Mutations in a minibinder against Fulvivirga CheD

The binder covers a surface of loops and adjoining helices on CheD, a probable chemoreceptor glutamine deamidase from Fulvivirga. Exposed aromatic and aliphatic side chains lie there among charged ones. All structures and binding changes below are computed, with none measured in the lab.

Target: MLVSAWMNTDYFLKPGELIVTKNPIHITTILGSCISVSLFDPVLKLGGMNHYMLPFWNGRDQNPFKYGNCAIKALIKRMVNNGAVHDRIIAGVYGGAFSSNSVFKIGHQNAMIAQEVLHEQGIKIHEQNVGGRYGRKIRFSVSTNEVIINYLN

Starting binder, 89 residues: EDFWDIIERAFRGYYRDDKSMRRYMRFLRADFREFVEELRRRGGVPSEKSVLVQFFRDVVKELEEARREGDNDDFYRLFQRILEAIERQ

Structure prediction before any mutation:
């Protein structure tokens, strides 16, 4: 009972960060036009999540994890380096909101790169909650792969 | 000089490799195409310059608002430079 209370800590994931852990924590993040990708190995109960802002790294920025094409590959690599079996990994994709009055859709671009990279890497997407007008606060359970989504009006 | 040549040159200066630049240009052209279709539904498409200026003004505004989520200053300034270059053409 007391040990499980300690294991229910939340980690707030910032843009350009990624985390992989077996610790039974929750990862929380806030998404406007940004995307978070969750990865999960259901056998190991190993989970990870990233938070990227833009679809393609320019080759110059010092933090490539701000960019979907780099951040997703890095998250997959870190899962495998922590013992995940590639064929068991399943993904969730969250975020990518944009203004209803905007013709430029950075959120849509970010969602498209997630679909492209995960497909190229042979990783099945089991859940998507992308697009629309509202930002999201999400809470990802590393040990269960459960995601709770609260829209920000 | 063609407006899309100006735009592509700016992105070529931003991206270290052509492959990444061309993948992003495909995304940008798709968004622009949707913008033009929306204008057509509303009763008309202005001159190419006018459409591009409005499109890039909207991009700059969206990126300015997205800065609250994290640092995108280099990308934001790229679009500001493109808008300025189109306006001067």
């Amino acid at each position: 009972m007391l040990v499980s209370a300690w294991m229910n800590t939340d980690y707030f994931l910032k843009p350009g960060e990624l985390i992989v852990t077996k610790n039974p924590i929750h990862i929380t993040t806030i998404l406007g036009s940004c995307i978070s990708v969750s990865l999960f190995d259901p056998v190991l109960k190993l989970g990870g999540m990233n938070h990227y802002m833009l679809p393609f790294w320019n080759g110059r920025d010092q933090n490539p994890f701000k960019y979907g094409n780099c951040a997703i590959k890095a998250l997959i690599k870190r899962m495998v380096n922590n013992g995940a079996v590639h064929d068991r990994i399943i993904a969730g994709v969250y975020g990518g909101a944009f203004s209803s009055n905007s013709v430029f859709k950075i959120g849509h671009q970010n969602a498209m790169i997630a679909q492209e990279v995960l497909h190229e890497q042979g990783i099945k997407i089991h859940e998507q909650n992308v697009g629309g007008r509202y930002g999201r606060k999400i809470r990802f359970s590393v040990s269960t792969n459960e995601v709770i989504i609260n829209y920000l009006n | 000089e063609d407006f899309w040549d100006i735009i592509e040159r700016a992105f070529r200066g931003y991206y270290r490799d052509d492959k990444s630049m061309r993948r992003y240009m495909r995304f940008l052209r798709a968004d622009f195409r949707e913008f033009v279709e929306e204008l057509r539904r509303r009763g008309g498409v202005p001159s190419e310059k006018s459409v591009l200026v409005q499109f890039f003004r909207d991009v700059v505004k969206e990126l300015e608002e997205a800065r609250r989520e994290g640092d995108n200053d280099d990308f934001y300034r790229l679009f500001q430079r493109i808008l300025e270059a189109i306006e001067r053409q």

Each design mutates the parent, meaning the best binder so far.

The first mutation is p.Tyr15Thr, in a binder loop where the tyrosine lies against target Phe56, Trp57 and Asn58. The variant is predicted to engage the target far less strongly than the parent, which stays. No reliable pose emerges. Threonine is probably too small to replace the ring against this aromatic stretch.

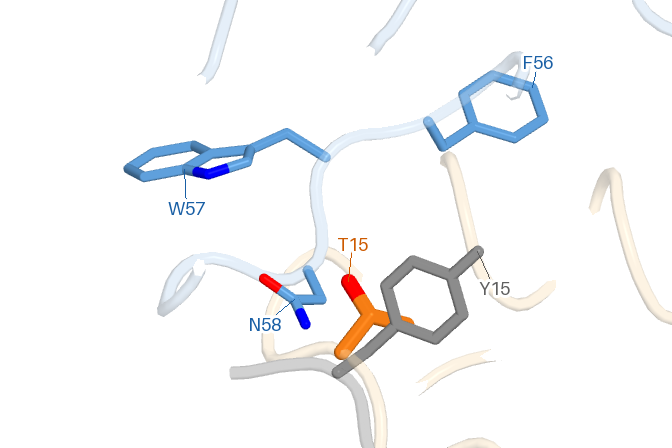
p.Tyr15Thr beside target Phe56, Trp57 and Asn58, with the old side chain gray, the new one orange and target residues blue. In every panel, a dashed line is a polar contact in that particular model; the text counts only contacts that most of the models share.

In helix 3, p.Val59Leu replaces a valine touching target Phe104. The modelled interaction is essentially undisturbed, and the parent stays. Leucine keeps the contact while binder Leu63 loses its own with that ring, so the added bulk may merely redistribute packing.

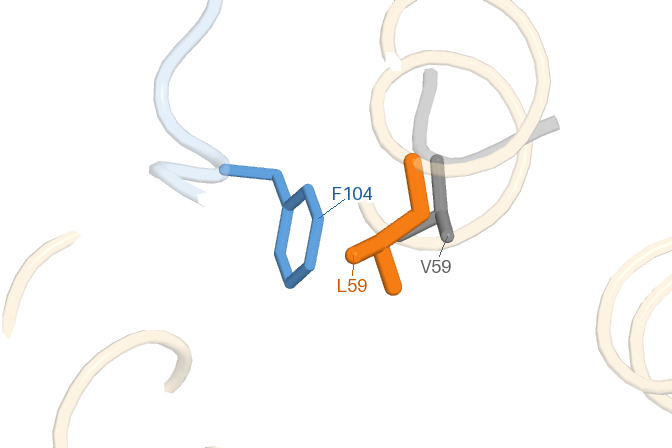
p.Val59Leu beside target Phe104.

In helix 2, p.Glu34Arg reverses the charge of a residue that grazes target Lys105. Predicted binding gets better, and this design becomes the parent. Arginine only brushes target Val103 and His108, while binder Asp31 gains contact with target Phe104. These contacts offer no clear explanation.

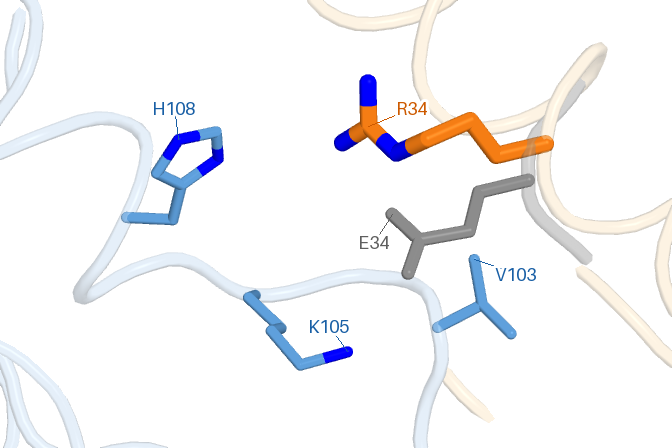
p.Glu34Arg near target Val103, Lys105 and His108.

In helix 4, p.Phe75Tyr adds a hydroxyl to a ring resting on target Leu54. Afterward, the binder is expected to hold on about as tightly as the parent, which is retained. Tyrosine also reaches target Pro55 and Tyr67 and hydrogen-bonds to the Phe56 backbone. Binder Leu28 leaves target Phe104, possibly offsetting the gains.

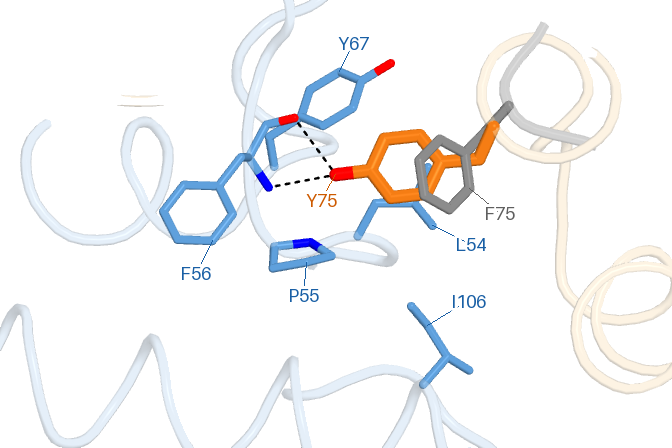
p.Phe75Tyr with target Leu54, Pro55, Phe56, Tyr67 and Ile106.

The mutation p.Glu69Met replaces a helix 3 glutamate that hydrogen-bonds to the backbone of target Gly32, Ser33 and Cys34 and to the serine side chain. Carrying it, the binder is predicted to attach less firmly, so it is dropped. Methionine only skims Gly32, presumably because it cannot replace a carboxylate as a hydrogen-bond acceptor.

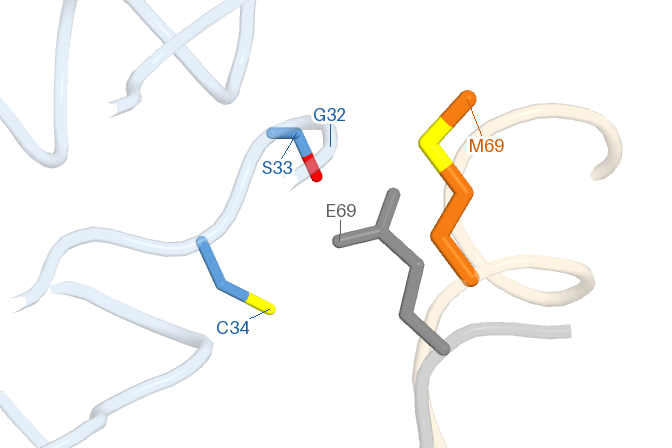
p.Glu69Met beside target Gly32, Ser33 and Cys34.

Next, p.Val59Ala shortens the binder valine that touches target Phe104. This variant engages the target more strongly in the prediction and becomes the parent. Alanine still meets Phe104, and binder Phe79 now reaches it as Asp31 lets go. A smaller residue may let the ring settle between the helices, although leucine's neutral result shows that size is no simple rule here.

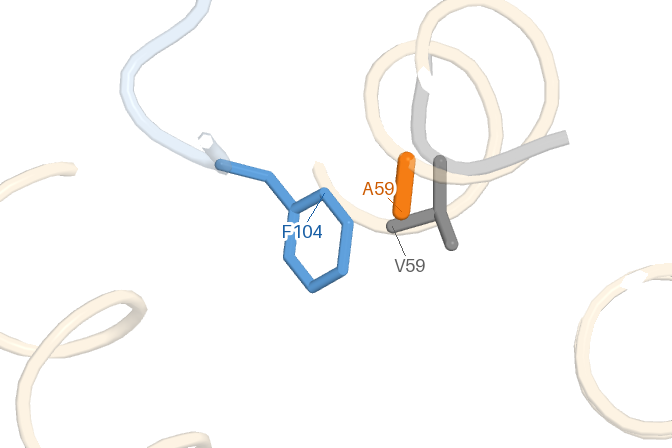
p.Val59Ala beside target Phe104.

One design combines p.Arg26Tyr, p.Glu65Asp and p.Phe75Leu. In the parent, the arginine forms a salt bridge with target Glu116, the glutamate barely reaches target Ser99, and the phenylalanine rests on target Leu54. Due to these mutations, the computed interaction is severely undermined, and they are discarded. No dependable pose remains. Losing the salt bridge or the ring could matter, but the effects cannot be separated.

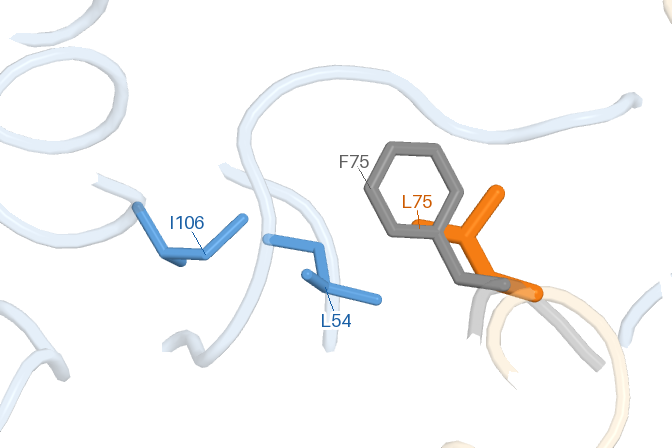
p.Phe75Leu beside target Leu54 and Ile106.

In helix 2, p.Tyr24Gln replaces a tyrosine that contacts target Pro55, Phe56 and Gln109 and hydrogen-bonds to the last. Here predicted binding improves, giving a new parent. Glutamine keeps the Phe56 contact and the hydrogen bond. Binder Asp31 gains a bond to the target Lys105 backbone, and binder Phe55 meets target Val103. The slimmer side chain may let its neighbors seat better.

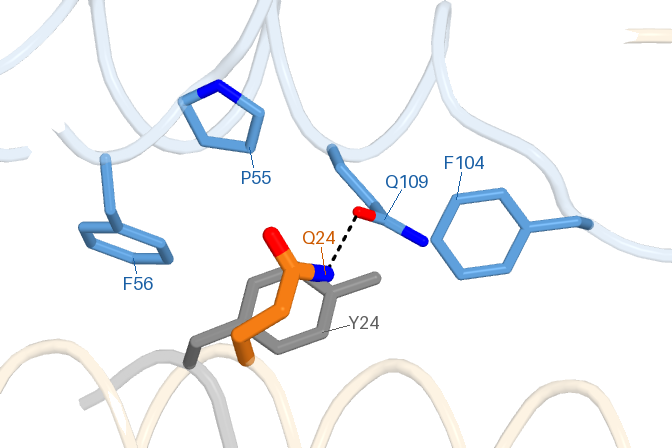
p.Tyr24Gln with target Pro55, Phe56, Phe104 and Gln109.

Another design brings together p.Arg16Asp, p.Phe27Leu and p.Phe79Trp. Binder Arg16 pairs backbone to backbone with target Asn58 and lies near the like-charged Arg60. Binder Phe27 covers target Phe56, Gln109, Met112 and Ile113, and binder Phe79 touches target Phe104. After these changes the modelled hold is far looser, and the parent stands. Aspartate gains a salt bridge to Arg60 and tryptophan keeps Phe104, but leucine loses Ile113, and binder Leu28 and Phe55 lose their contacts. Disturbed hydrophobic packing is plausible, though no single mutation can be blamed.

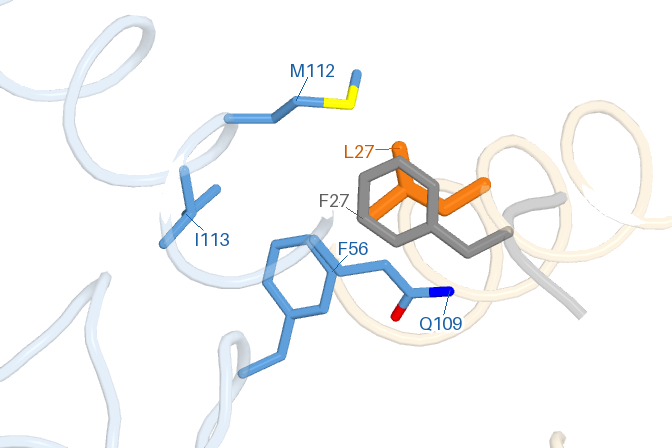
p.Phe27Leu with target Phe56, Gln109, Met112 and Ile113.

The next set is p.Met21Ala, p.Arg23Lys and p.Ala66Leu. The methionine has no stable target contact, the arginine lies on target Phe56 and pairs with Glu116, and the alanine grazes target Ser33. Carrying all three, the binder is expected to attach more firmly, and it becomes the parent. Binder Ala21 makes no steady contact, Lys23 adds a salt bridge to target Glu120, and Leu66 reaches target Met53 and Leu54. Binder Glu69 gives up some contact with target Gly32 and Ser33. The new hydrophobic packing may help, but it is not tested alone.

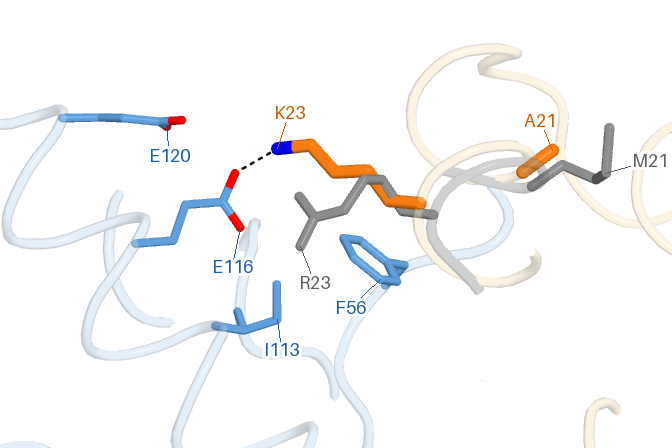
p.Arg23Lys and p.Met21Ala, shown with target Phe56, Ile113, Glu116 and Glu120.

In helix 1, p.Tyr14Asn replaces a tyrosine that leans on and hydrogen-bonds to target Asn58, while its backbone bonds to target Arg60. The variant is computed to engage the target much less strongly and is set aside. Only the backbone bond survives, and binder Leu66 loses target Met53 and Leu54. Asparagine seems too short to brace the Asn58 loop.

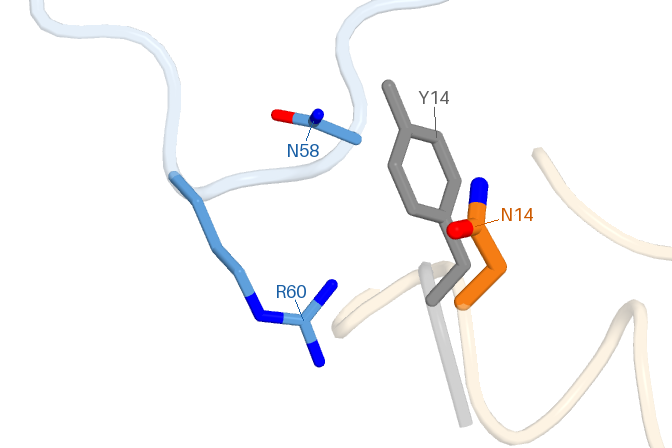
p.Tyr14Asn beside target Asn58 and Arg60.

The same p.Tyr14Asn now comes with p.Phe3Tyr and p.Arg34Asp. Binder Tyr14 contacts target Asn58 and Arg60, Phe3 has no steady partner, and Arg34 skims target Lys105. Due to this combination, the predicted interaction is weakened, and the parent is kept. Binder Tyr3 finds no partner and Asp34 forms a salt bridge with Lys105, but Asn14 again misses Asn58, a likely contributor to the loss.

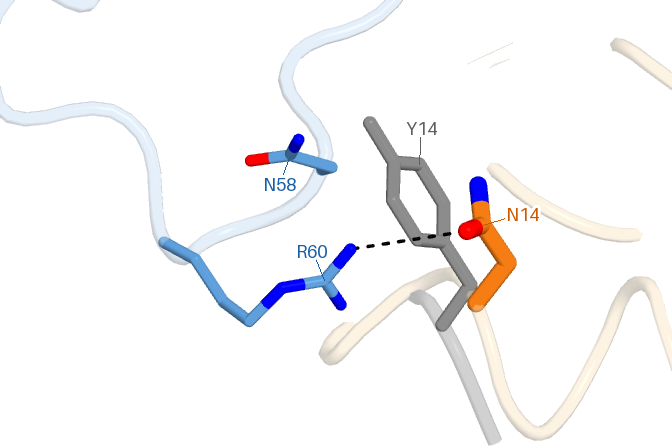
p.Tyr14Asn with target Asn58 and Arg60.

A further design joins p.Tyr14Asn to p.Val36Ala and p.Asn72Tyr. Besides removing the tyrosine at target Asn58, it changes a valine with no lasting target contact and a loop asparagine that brushes target Met53 and Leu54. For this set, modelled binding gets worse, and the parent is unchanged. Binder Tyr72 packs against Met53, Leu54 and target Ile106, and Asn14 adds a bond to target Arg60. These gains apparently fail to make up for the missing ring at binder position 14.

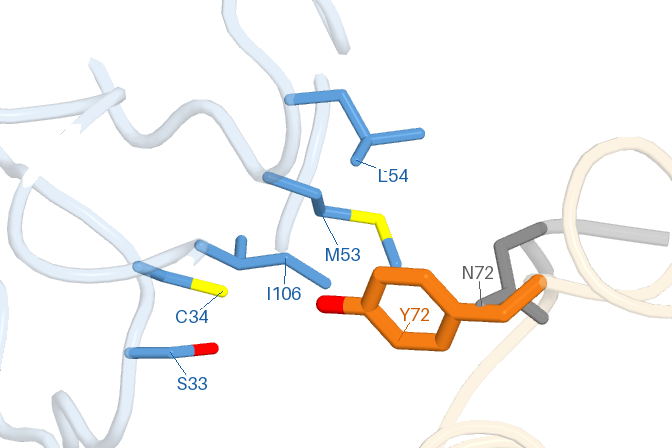
p.Asn72Tyr with target Ser33, Cys34, Met53, Leu54 and Ile106.

In helix 3, p.Asp58Leu replaces an aspartate touching target Val103. After the swap, the predicted hold is about as tight as before, so the parent remains. Leucine makes the same contact, suggesting that this spot has little preference between acidic and hydrophobic side chains.

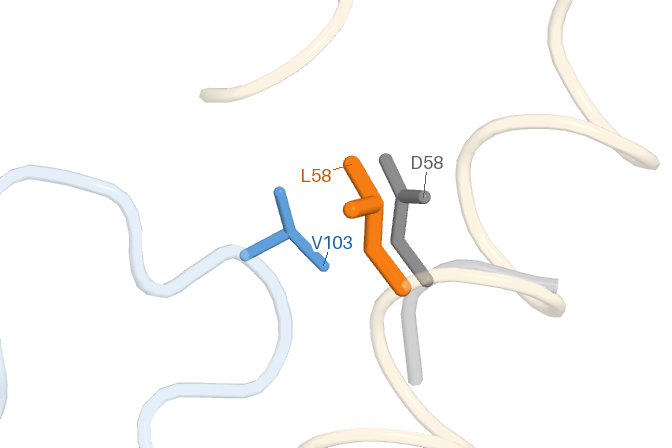
p.Asp58Leu beside target Val103.

The reversion p.Lys23Arg replaces the lysine that lies on target Phe56 and bridges Glu116 and Glu120. Carrying it, the binder is expected to attach with roughly equal firmness, and lysine is retained. Arginine keeps Phe56 and Glu116 but loses Glu120. Either base appears adequate, so the earlier three-mutation gain probably arose at binder position 21 or 66.

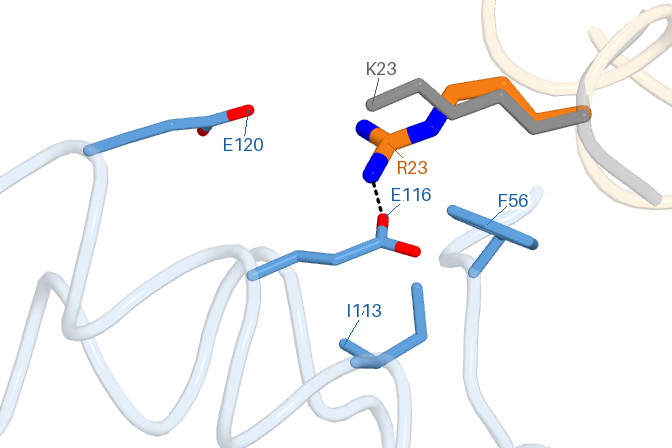
p.Lys23Arg with target Phe56, Ile113, Glu116 and Glu120.

Next come p.Lys23Glu, p.Asp31Asn and p.Phe79Tyr. The lysine pairs with target Glu116 and Glu120. The aspartate touches target Phe104 and Lys105 and hydrogen-bonds to Gln109 and the Lys105 backbone, and the phenylalanine also meets Phe104. The variant is predicted to engage the target far less strongly and is not kept. Binder Glu23 loses the salt bridges, Asn31 bonds only to the Phe104 backbone, and Tyr79 stays on Phe104. Charge repulsion and lost hydrogen bonds could both contribute.

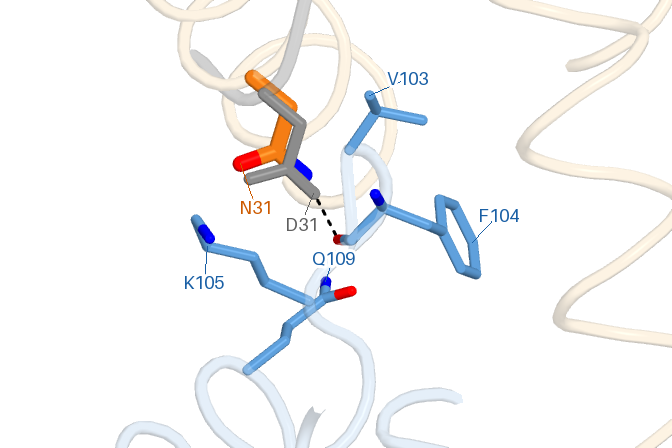
p.Asp31Asn with target Val103, Phe104, Lys105 and Gln109.

With p.Arg16Glu, the charge flips on the loop residue that pairs with the target Asn58 backbone and lies against Gly59 and Arg60. The computed interaction is largely undisturbed, and the parent stays. Glutamate preserves the pairing and packing, though hydrogen bonds to Gly59 and from binder Gly13 to Arg60 disappear. The backbone probably matters more than the charge here.

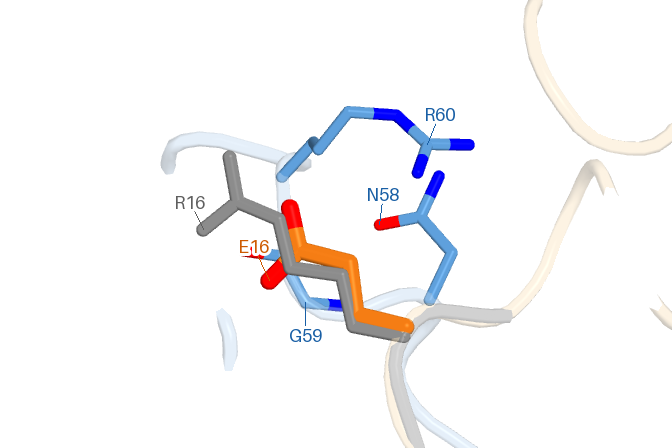
p.Arg16Glu beside target Asn58, Gly59 and Arg60.

The best design carries p.Met21Ala, p.Arg23Lys, p.Tyr24Gln, p.Glu34Arg, p.Val59Ala and p.Ala66Leu. It is predicted to bind far better than the starting binder, with a confidently modelled interface.

Final binder: EDFWDIIERAFRGYYRDDKSARKQMRFLRADFRRFVEELRRRGGVPSEKSVLVQFFRDAVKELEELRREGDNDDFYRLFQRILEAIERQ

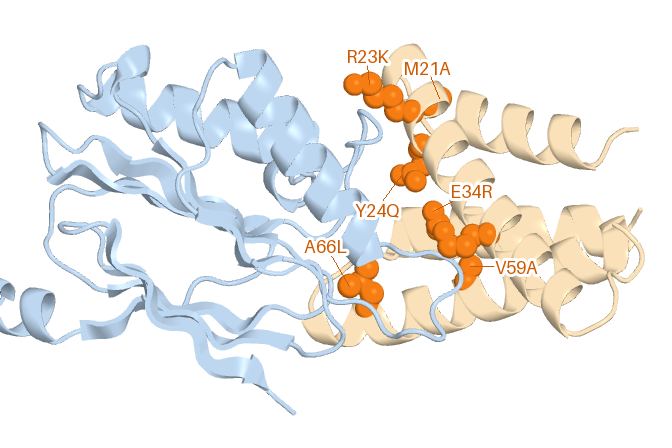
The final complex, with the target pale blue, the binder pale orange and side chains that differ from the start as orange spheres.

Against the target loop from Phe56 to Arg60, the predictions favor tyrosines at binder positions 14 and 15, with backbone pairing from position 16, where either charge serves. Along the target helix from Gln109 to Glu120, they favor glutamine over tyrosine at binder position 24. Phe27, Asp31 and a basic residue at 23 also look worth keeping, although the losses at these positions come only from combined mutations.

Around target Val103 and Phe104, the predictions favor a hydrophobic pocket of binder Leu28, Phe35, Phe55, Phe75 and Phe79, with a small alanine at 59. Over target Met53 and Leu54, binder Leu66 and an aromatic ring at 75 fit well. Arginine is preferred to glutamate at binder position 34, for unclear reasons. Glutamate is preferred to methionine at 69, although it is not among the final model's steady contacts.

The predictions argue against small polar replacements for binder Tyr14 and Tyr15 and, more tentatively, against an acid facing target Glu116 and Glu120. An added salt bridge or hydrogen bond does not by itself ensure better predicted binding.